# Side-chain changes in a helical minibinder against the thioesterase PaaI

The starting design was a 92-residue helical minibinder that lay against the acyl-coenzyme A thioesterase PaaI of *Pseudomonas*, chiefly through its third and fourth helices.

Target sequence: MSDLLDVSQASTMLRQMLPLYESIGLTVEHMSDVLECSVPFSRHNQNHLGTLHAGVQWSAAEMLGGLLYMTHMQTLGNCSPVVCEVSIKFLKAATSRIRARTRFDADQVQALKATLDSENKAFFDLNIELLDDADLVVSTVVAKYRYRRVNP

Starting design: SEEEKRKLRKLKKALENAKPEDLYETVKNADPDVWKYMMLYSSKSFLKMAKILADLLQIKKNGVKKPASQKKLEELRKEAISEIEKVLKEIN

Here is the predicted structure of the unmutated complex.
Amino acid sequence: MSDLLDVSQASTMLRQMLPLYESIGLTVEHMSDVLECSVPFSRHNQNHLGTLHAGVQWSAAEMLGGLLYMTHMQTLGNCSPVVCEVSIKFLKAATSRIRARTRFDADQVQALKATLDSENKAFFDLNIELLDDADLVVSTVVAKYRYRRVNP
Amino acid sequence: SEEEKRKLRKLKKALENAKPEDLYETVKNADPDVWKYMMLYSSKSFLKMAKILADLLQIKKNGVKKPASQKKLEELRKEAISEIEKVLKEIN
């Protein structure tokens, strides 16, 4: 199965296209049925209390909808991901590098494709965990996305 | 639109005129709208251009002056121009 981008290529392209991700140092870690990216615990990413800024956590989690598209764009075809809603819960202080992680398996991709092919749009949710370097969940996110077919 | 075509042609022209060692910066500094238009009109060309950008970055890290790098840079220039031309054909 041809995978046109690896994680290094995806990280480079995302940062180039979206200055926000360059500024927060976002890195793609996994592009399979597990989708994962990380952001460093840099001074740039910290709030005045020395913990990871809530907006940086939000951004890392929200990007996974776009990462889903990048991972499966040959299957899904031309479409545009748009986030519709994001609910985030902050459970513990984030004091290290953070990884945003979700699972979206092949059956879910095929269902998404079928809906896009028939209706030109599809909605789905991602359930996302933000993990610190000790693998503790510091935040959880539910993000609702709409994919819409482009180039009619 | 003509605006979409204009931005794509601007990048094409910049790639045609750039020194091989400047190709990474030429693509890196392209108007971000070009990436949007490539994604909108051809996801295949979008993916190929992203791989080209990553390859250009790798060559920059390894040394652009090496003879093997110069040959690869010319290949990547031609590939990038070809993908832009494919996208231009899809816009009407």

Binder helix 4 laid Phe46, Leu47 and Ala50 on a hydrophobic patch formed by the target's Leu5, Met13 and Met73, while its Ser43 and Lys51 hydrogen-bonded to the target's Asn78 and Leu4 backbone, respectively. From helix 3, Trp35, Met39 and Leu40 reached the target's Met17, Tyr69 and Val150. All structures and changes in binding described here were computed, and none was measured. Each mutant was built from, and compared with, the best design so far, called the working design.

## 1. A50F and K51N

Together, A50F and K51N were predicted to weaken binding, and the mutant could not be placed reliably. Binder Ala50 had sat against the target's Leu5 and Met13, where a phenyl ring may not fit. Lys51 had hydrogen-bonded to the backbone of target Leu4, which the shorter asparagine may not reach. Either could have been responsible.

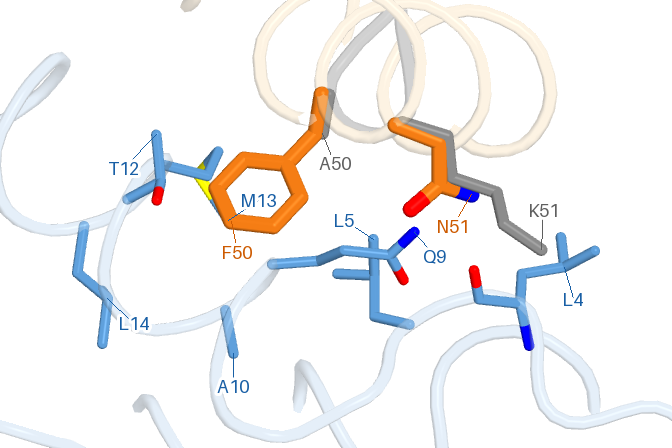
A50F and K51N are laid onto the earlier pose near target Leu4, Leu5 and Met13, with old side chains gray, new ones orange and target residues blue. These views use one predicted model apiece and draw its polar contacts as dashes; only those that persist from model to model count as bonds in the text.

## 2. K44E

The predicted effect of K44E was negative, and no dependable binding mode emerged. Binder Lys44, in helix 4, had made no persistent contact with the target, so the contacts did not explain the cost of this charge reversal.

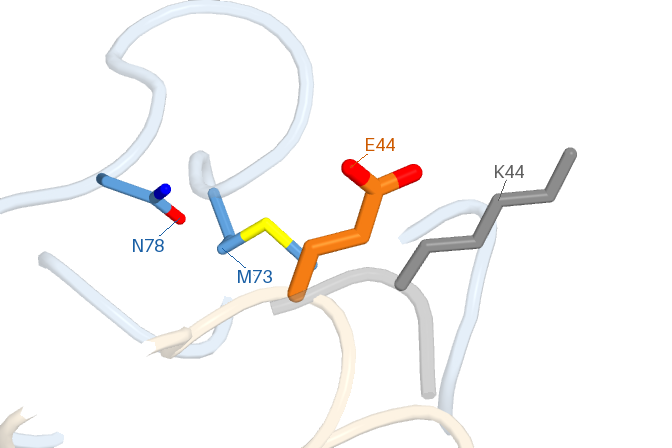
K44E is shown with target Met73 and Asn78.

## 3. W35I and K51F

The mutant carrying W35I and K51F was predicted to bind more weakly, and its position was uncertain. Binder Trp35 had covered the target's Gln16 and Met17, a surface that isoleucine would be less able to span. Phenylalanine at 51 could not supply lysine's side-chain hydrogen bond. The two possible costs were not separated.

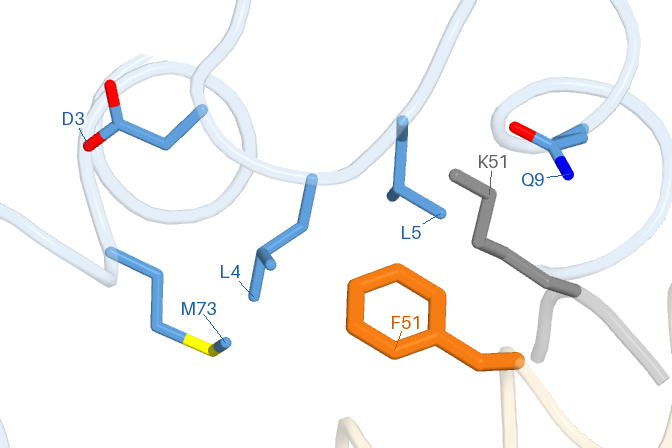
K51F is shown with target Asp3, Leu4, Leu5, Gln9 and Met73.

## 4. A54V

A54V was predicted to strengthen binding greatly and entered the working design. Alanine at this helix 4 position had touched the target's Gln9, whereas valine also met Thr12. Its extra methyl groups probably filled the space against the target helix more completely. Elsewhere, binder Met39 gained a backbone-to-backbone hydrogen bond with target Cys79, Leu57 reached target Gln16, and Phe46 exchanged target Met17 for Tyr69, suggesting that the whole interface had settled differently.

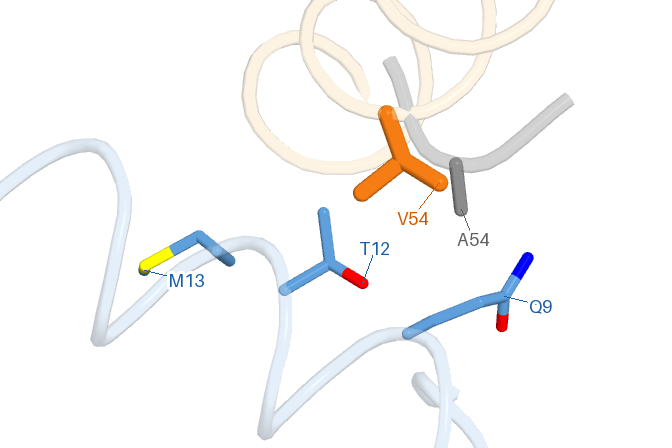
A54V is shown with target Gln9, Thr12 and Met13.

## 5. M39Y and L40D

Combining M39Y with L40D had a strongly negative predicted effect and left no trustworthy pose. Binder Met39 had rested on the target's Tyr69 and Pro81, and Leu40 on its Ser80 and Val150. A rigid ring in place of a flexible chain, or a charge against a nonpolar side chain, could each have disrupted this part of the interface.

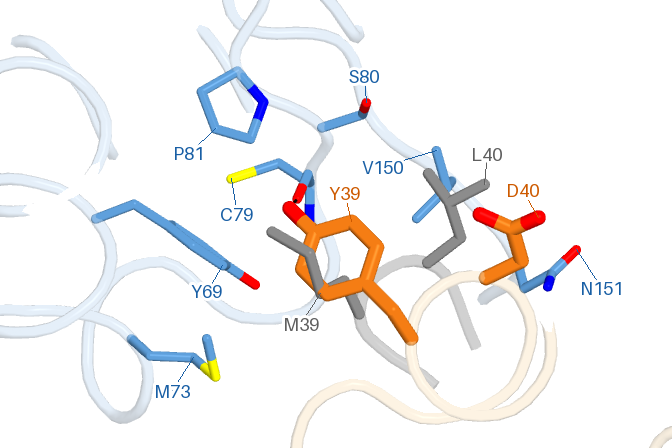
M39Y and L40D are shown with target Tyr69, Cys79, Ser80, Pro81 and Val150.

## 6. K44E and L47V

K44E with L47V was predicted to strengthen binding, and both mutations were carried forward. Binder Glu44 only grazed the target's Met1, while Val47 kept leucine's contacts with the target's Leu4, Leu5 and Met73. The more compact valine may have seated better in this hydrophobic patch. The earlier result for K44E alone pointed toward Val47 as the helpful change, but it came from a different background, and L47V was never tested singly.

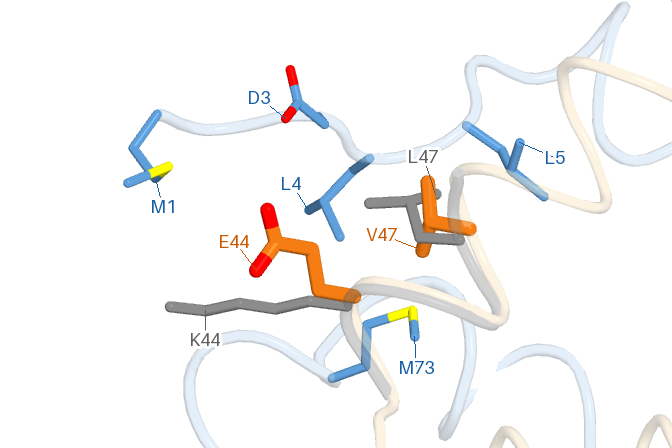
L47V and K44E are shown with target Met1, Leu4, Leu5 and Met73.

## 7. K36I and K51Q

Predicted binding weakened sharply with K36I and K51Q, and the complex could not be modelled with confidence. Binder Lys36 had only skimmed target Ser80, whereas Lys51 had lain along the target's Leu5 and Gln9 and hydrogen-bonded to its Asp3 backbone. Like the earlier replacements at 51, this one hinted that lysine's reach and charge mattered, though each had come with a second mutation.

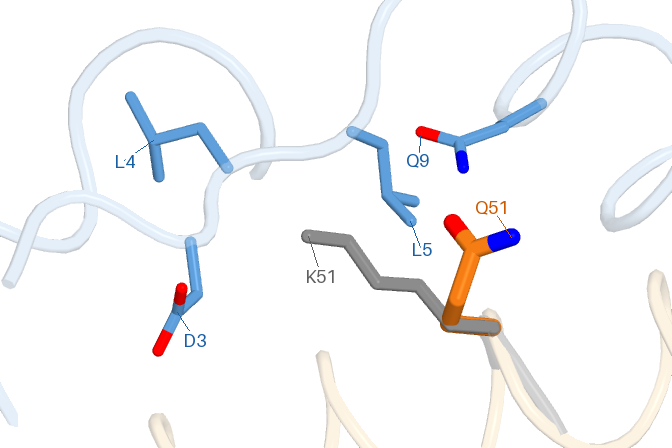
K51Q is laid onto the earlier pose beside target Asp3, Leu4, Leu5 and Gln9.

## 8. L53F and L57I

For L53F with L57I, the predicted effect was negative. Both helix 4 residues touched more of the target: Phe53 added Gln16 to the existing Met17 contact, and Ile57 added Thr12 to Gln16. However, binder Val47 lost target Leu5, and Val54 lost target Thr12. The new shapes may have nudged the helix out of a closer fit.

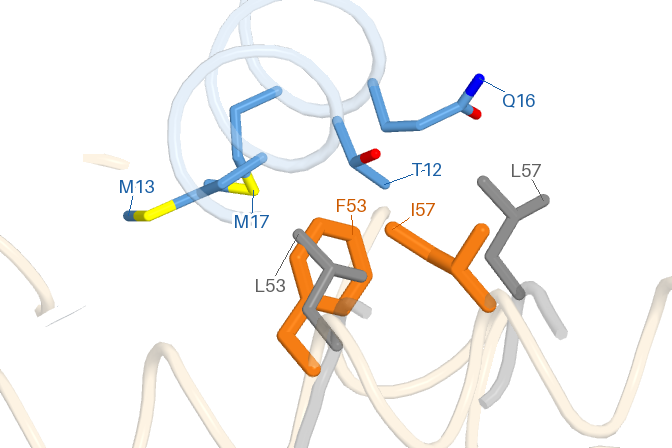
L53F and L57I are shown with target Thr12, Met13, Gln16 and Met17.

## 9. Y24F and K36Q

The pair Y24F and K36Q was predicted to strengthen binding and joined the working design. In binder helix 2, Tyr24 had hydrogen-bonded to target Gln16. Phe24 instead leaned against that glutamine, and binder Lys28 gained a hydrogen bond to it, so removing the hydroxyl may have freed the amide for another partner. Binder Gln36 brushed the target's Ser80 and Arg148, where shedding a positive charge may have eased repulsion. Neither mutation could be credited alone, and the gain came despite binder Lys51 losing its bond to the target's Asp3 backbone.

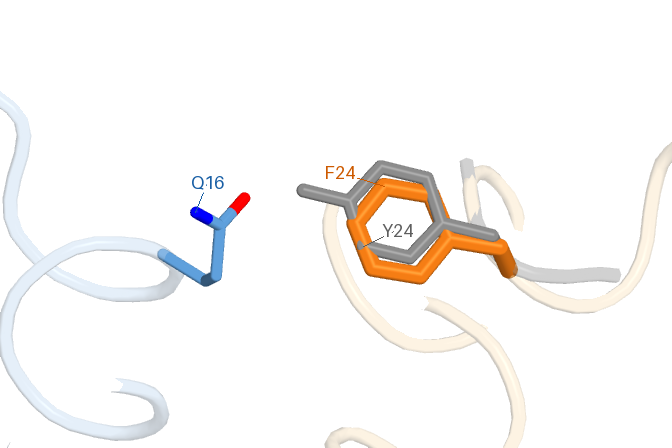
Y24F is shown with target Gln16.

## 10. S42F

S42F was predicted to weaken binding severely. Binder Ser42, in the loop between helices 3 and 4, had lightly touched target Asn78, and phenylalanine found no lasting contact. Binder Leu40 also lost target Arg148, and Lys51 lost a hydrogen bond to the target's Ser2 backbone. The turn may have needed a small polar residue to position the flanking helices.

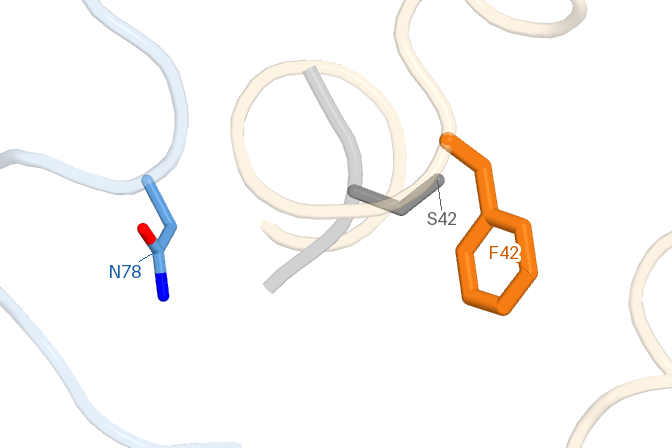
S42F is shown with target Asn78.

## 11. A50N and L53A

A large loss of predicted binding followed A50N and L53A, with no reliable placement of the binder. Its Ala50 had faced the target's Leu5 and Met13, and Leu53 had covered Met13 and Met17. Asparagine would bring a polar amide into this nonpolar patch, while alanine at 53 would leave the methionines less covered. Either could account for the loss.

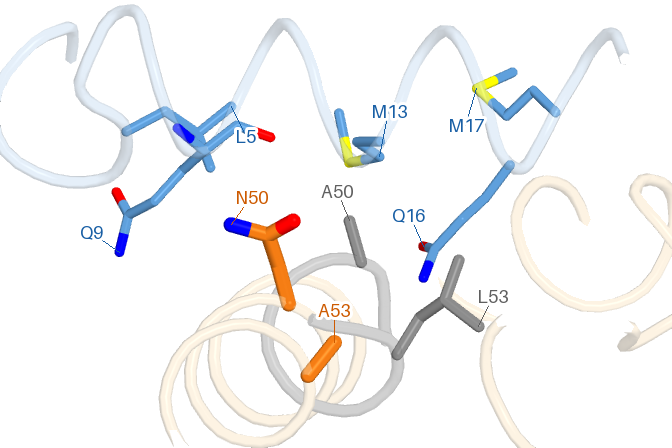
A50N and L53A are shown with target Leu5, Met13 and Met17.

## 12. Y41Q and V47L

Y41Q and V47L together had a markedly negative predicted effect. Binder Tyr41 had rested on target Val150 and hydrogen-bonded through its backbone to Asn78, whereas glutamine only skirted Val150 and Asn151. Leu47 kept target Met73 but lost Leu4 and Leu5. The binder's hydrogen bonds from Lys28 to target Gln16 and from Met39 to target Cys79 also disappeared. This fitted a preference for valine at 47, although losing the tyrosine ring may have mattered as much.

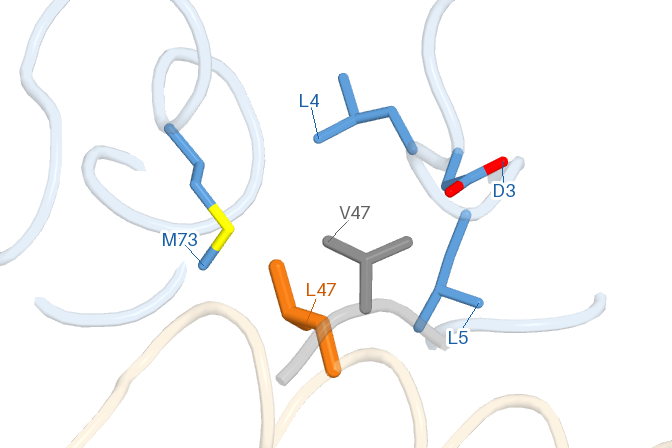
V47L is shown with target Leu4, Leu5 and Met73.

## 13. L40F and L53F

With L40F and L53F, binding was predicted to be much weaker. Binder Leu40 had nestled among the target's Cys79, Ser80, Arg148 and Val150, but phenylalanine retained only Ser80 and Val150. Binder Phe53 left the target's Met13 and Met17 for Gln16. The backbone bond between binder Met39 and target Cys79 was also lost, suggesting that one or both rings were too bulky for close seating.

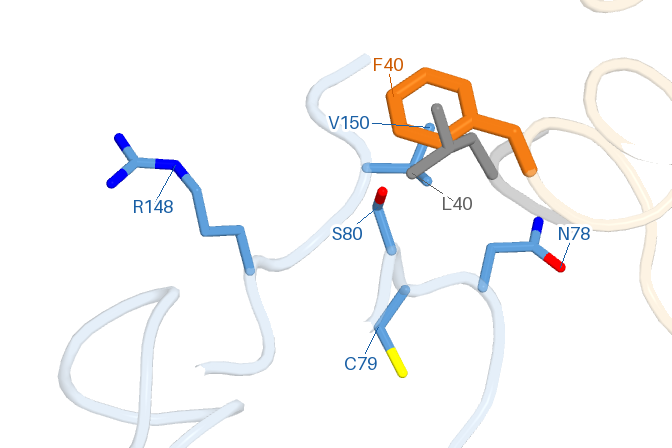
L40F is shown with target Cys79, Ser80, Arg148 and Val150.

## 14. V54A

The reversion V54A was predicted to weaken binding substantially. Alanine still touched the target's Gln9 and Thr12, so valine's advantage probably lay in how fully it filled the site. Farther away, binder Lys28 lost its hydrogen bond to target Gln16, while Leu40 and Tyr41 lost target Arg148 and Val150, respectively. Single mutations in both directions thus favored valine.

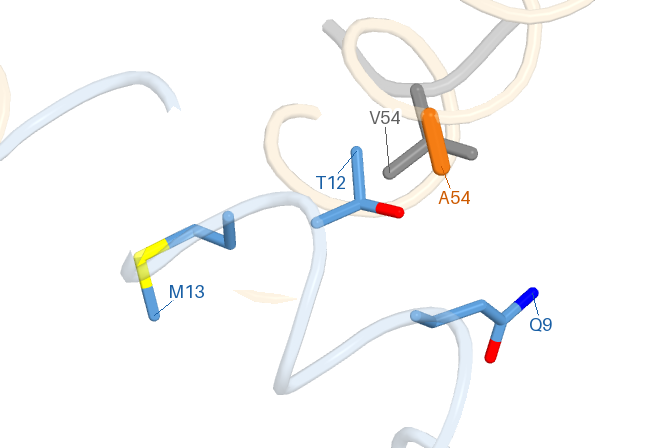
V54A is shown with target Gln9, Thr12 and Met13.

## 15. M39L

The predicted effect of M39L was large and negative. Leucine kept contact with target Tyr69 but lost Pro81 and the backbone hydrogen bond to Cys79. Binder Phe46 also parted from target Tyr69, and Leu40 from Arg148, although Lys51 regained its bond to the target's Asp3 backbone. Methionine's slender, unbranched chain probably let the two backbones approach in a way that leucine did not.

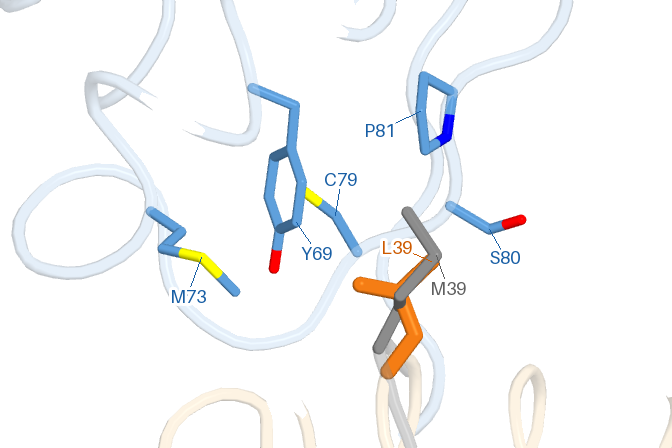
M39L is shown with target Tyr69, Cys79 and Pro81.

## 16. K28L and M39I

K28L with M39I was predicted to weaken binding greatly, and the mutant's pose was unresolved. Leucine could not reproduce the side-chain hydrogen bond from binder Lys28 to target Gln16. Isoleucine again introduced branching at 39, which may have been costly, though the two effects were not separated.

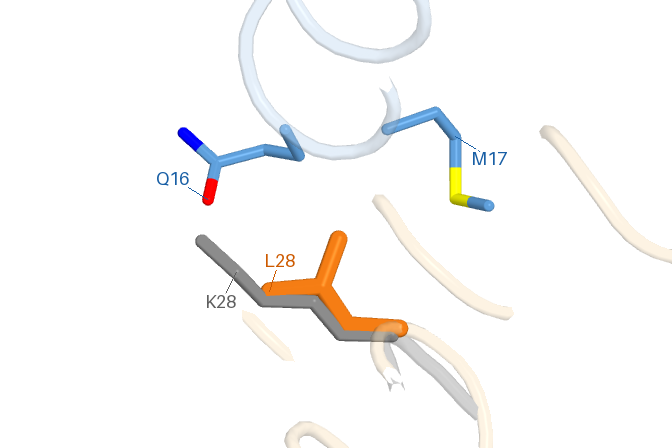
K28L is laid onto the earlier pose beside target Gln16 and Met17.

## The final design and what the target wanted

The best design overall was mutant 9, carrying Y24F, K36Q, K44E, L47V and A54V. It had a confidently modelled interface and was predicted to bind far more strongly than the start.

Final design: SEEEKRKLRKLKKALENAKPEDLFETVKNADPDVWQYMMLYSSESFVKMAKILVDLLQIKKNGVKKPASQKKLEELRKEAISEIEKVLKEIN

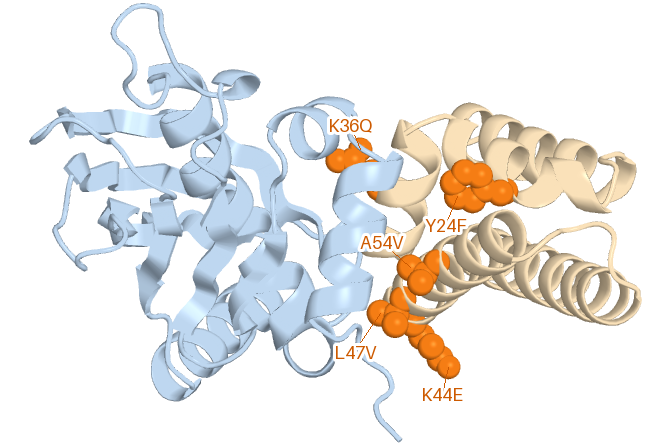
The final complex is shown with the target pale blue, the binder pale orange and the side chains that differ from the start as orange spheres.

The predictions favored closely fitted nonpolar side chains along binder helix 4. Valine at 54, against the target's Gln9 and Thr12, had the clearest support. Phe46, Val47, Ala50 and Leu53 covered the target's Leu5, Met13, Met17 and Met73, although the evidence at 47, 50 and 53 came from paired mutations. In helix 3, the predictions favored flexible methionine at 39 against target Tyr69 and Pro81 and, less certainly, Trp35 over target Met17, with Leu40 and Tyr41 against target Val150.

Polar contacts framed this core: binder Lys28, alongside Phe24, met target Gln16, Ser43 bonded to target Asn78, the Met39 backbone paired with target Cys79, and Lys51 reached the target's N-terminal backbone. The predictions argued against shrinking Val54, branching at 39 and bulk at Ser42 and, more tentatively, against aromatic rings at 40, 50 or 53, polar groups at 40 or 50, and replacing either interface lysine.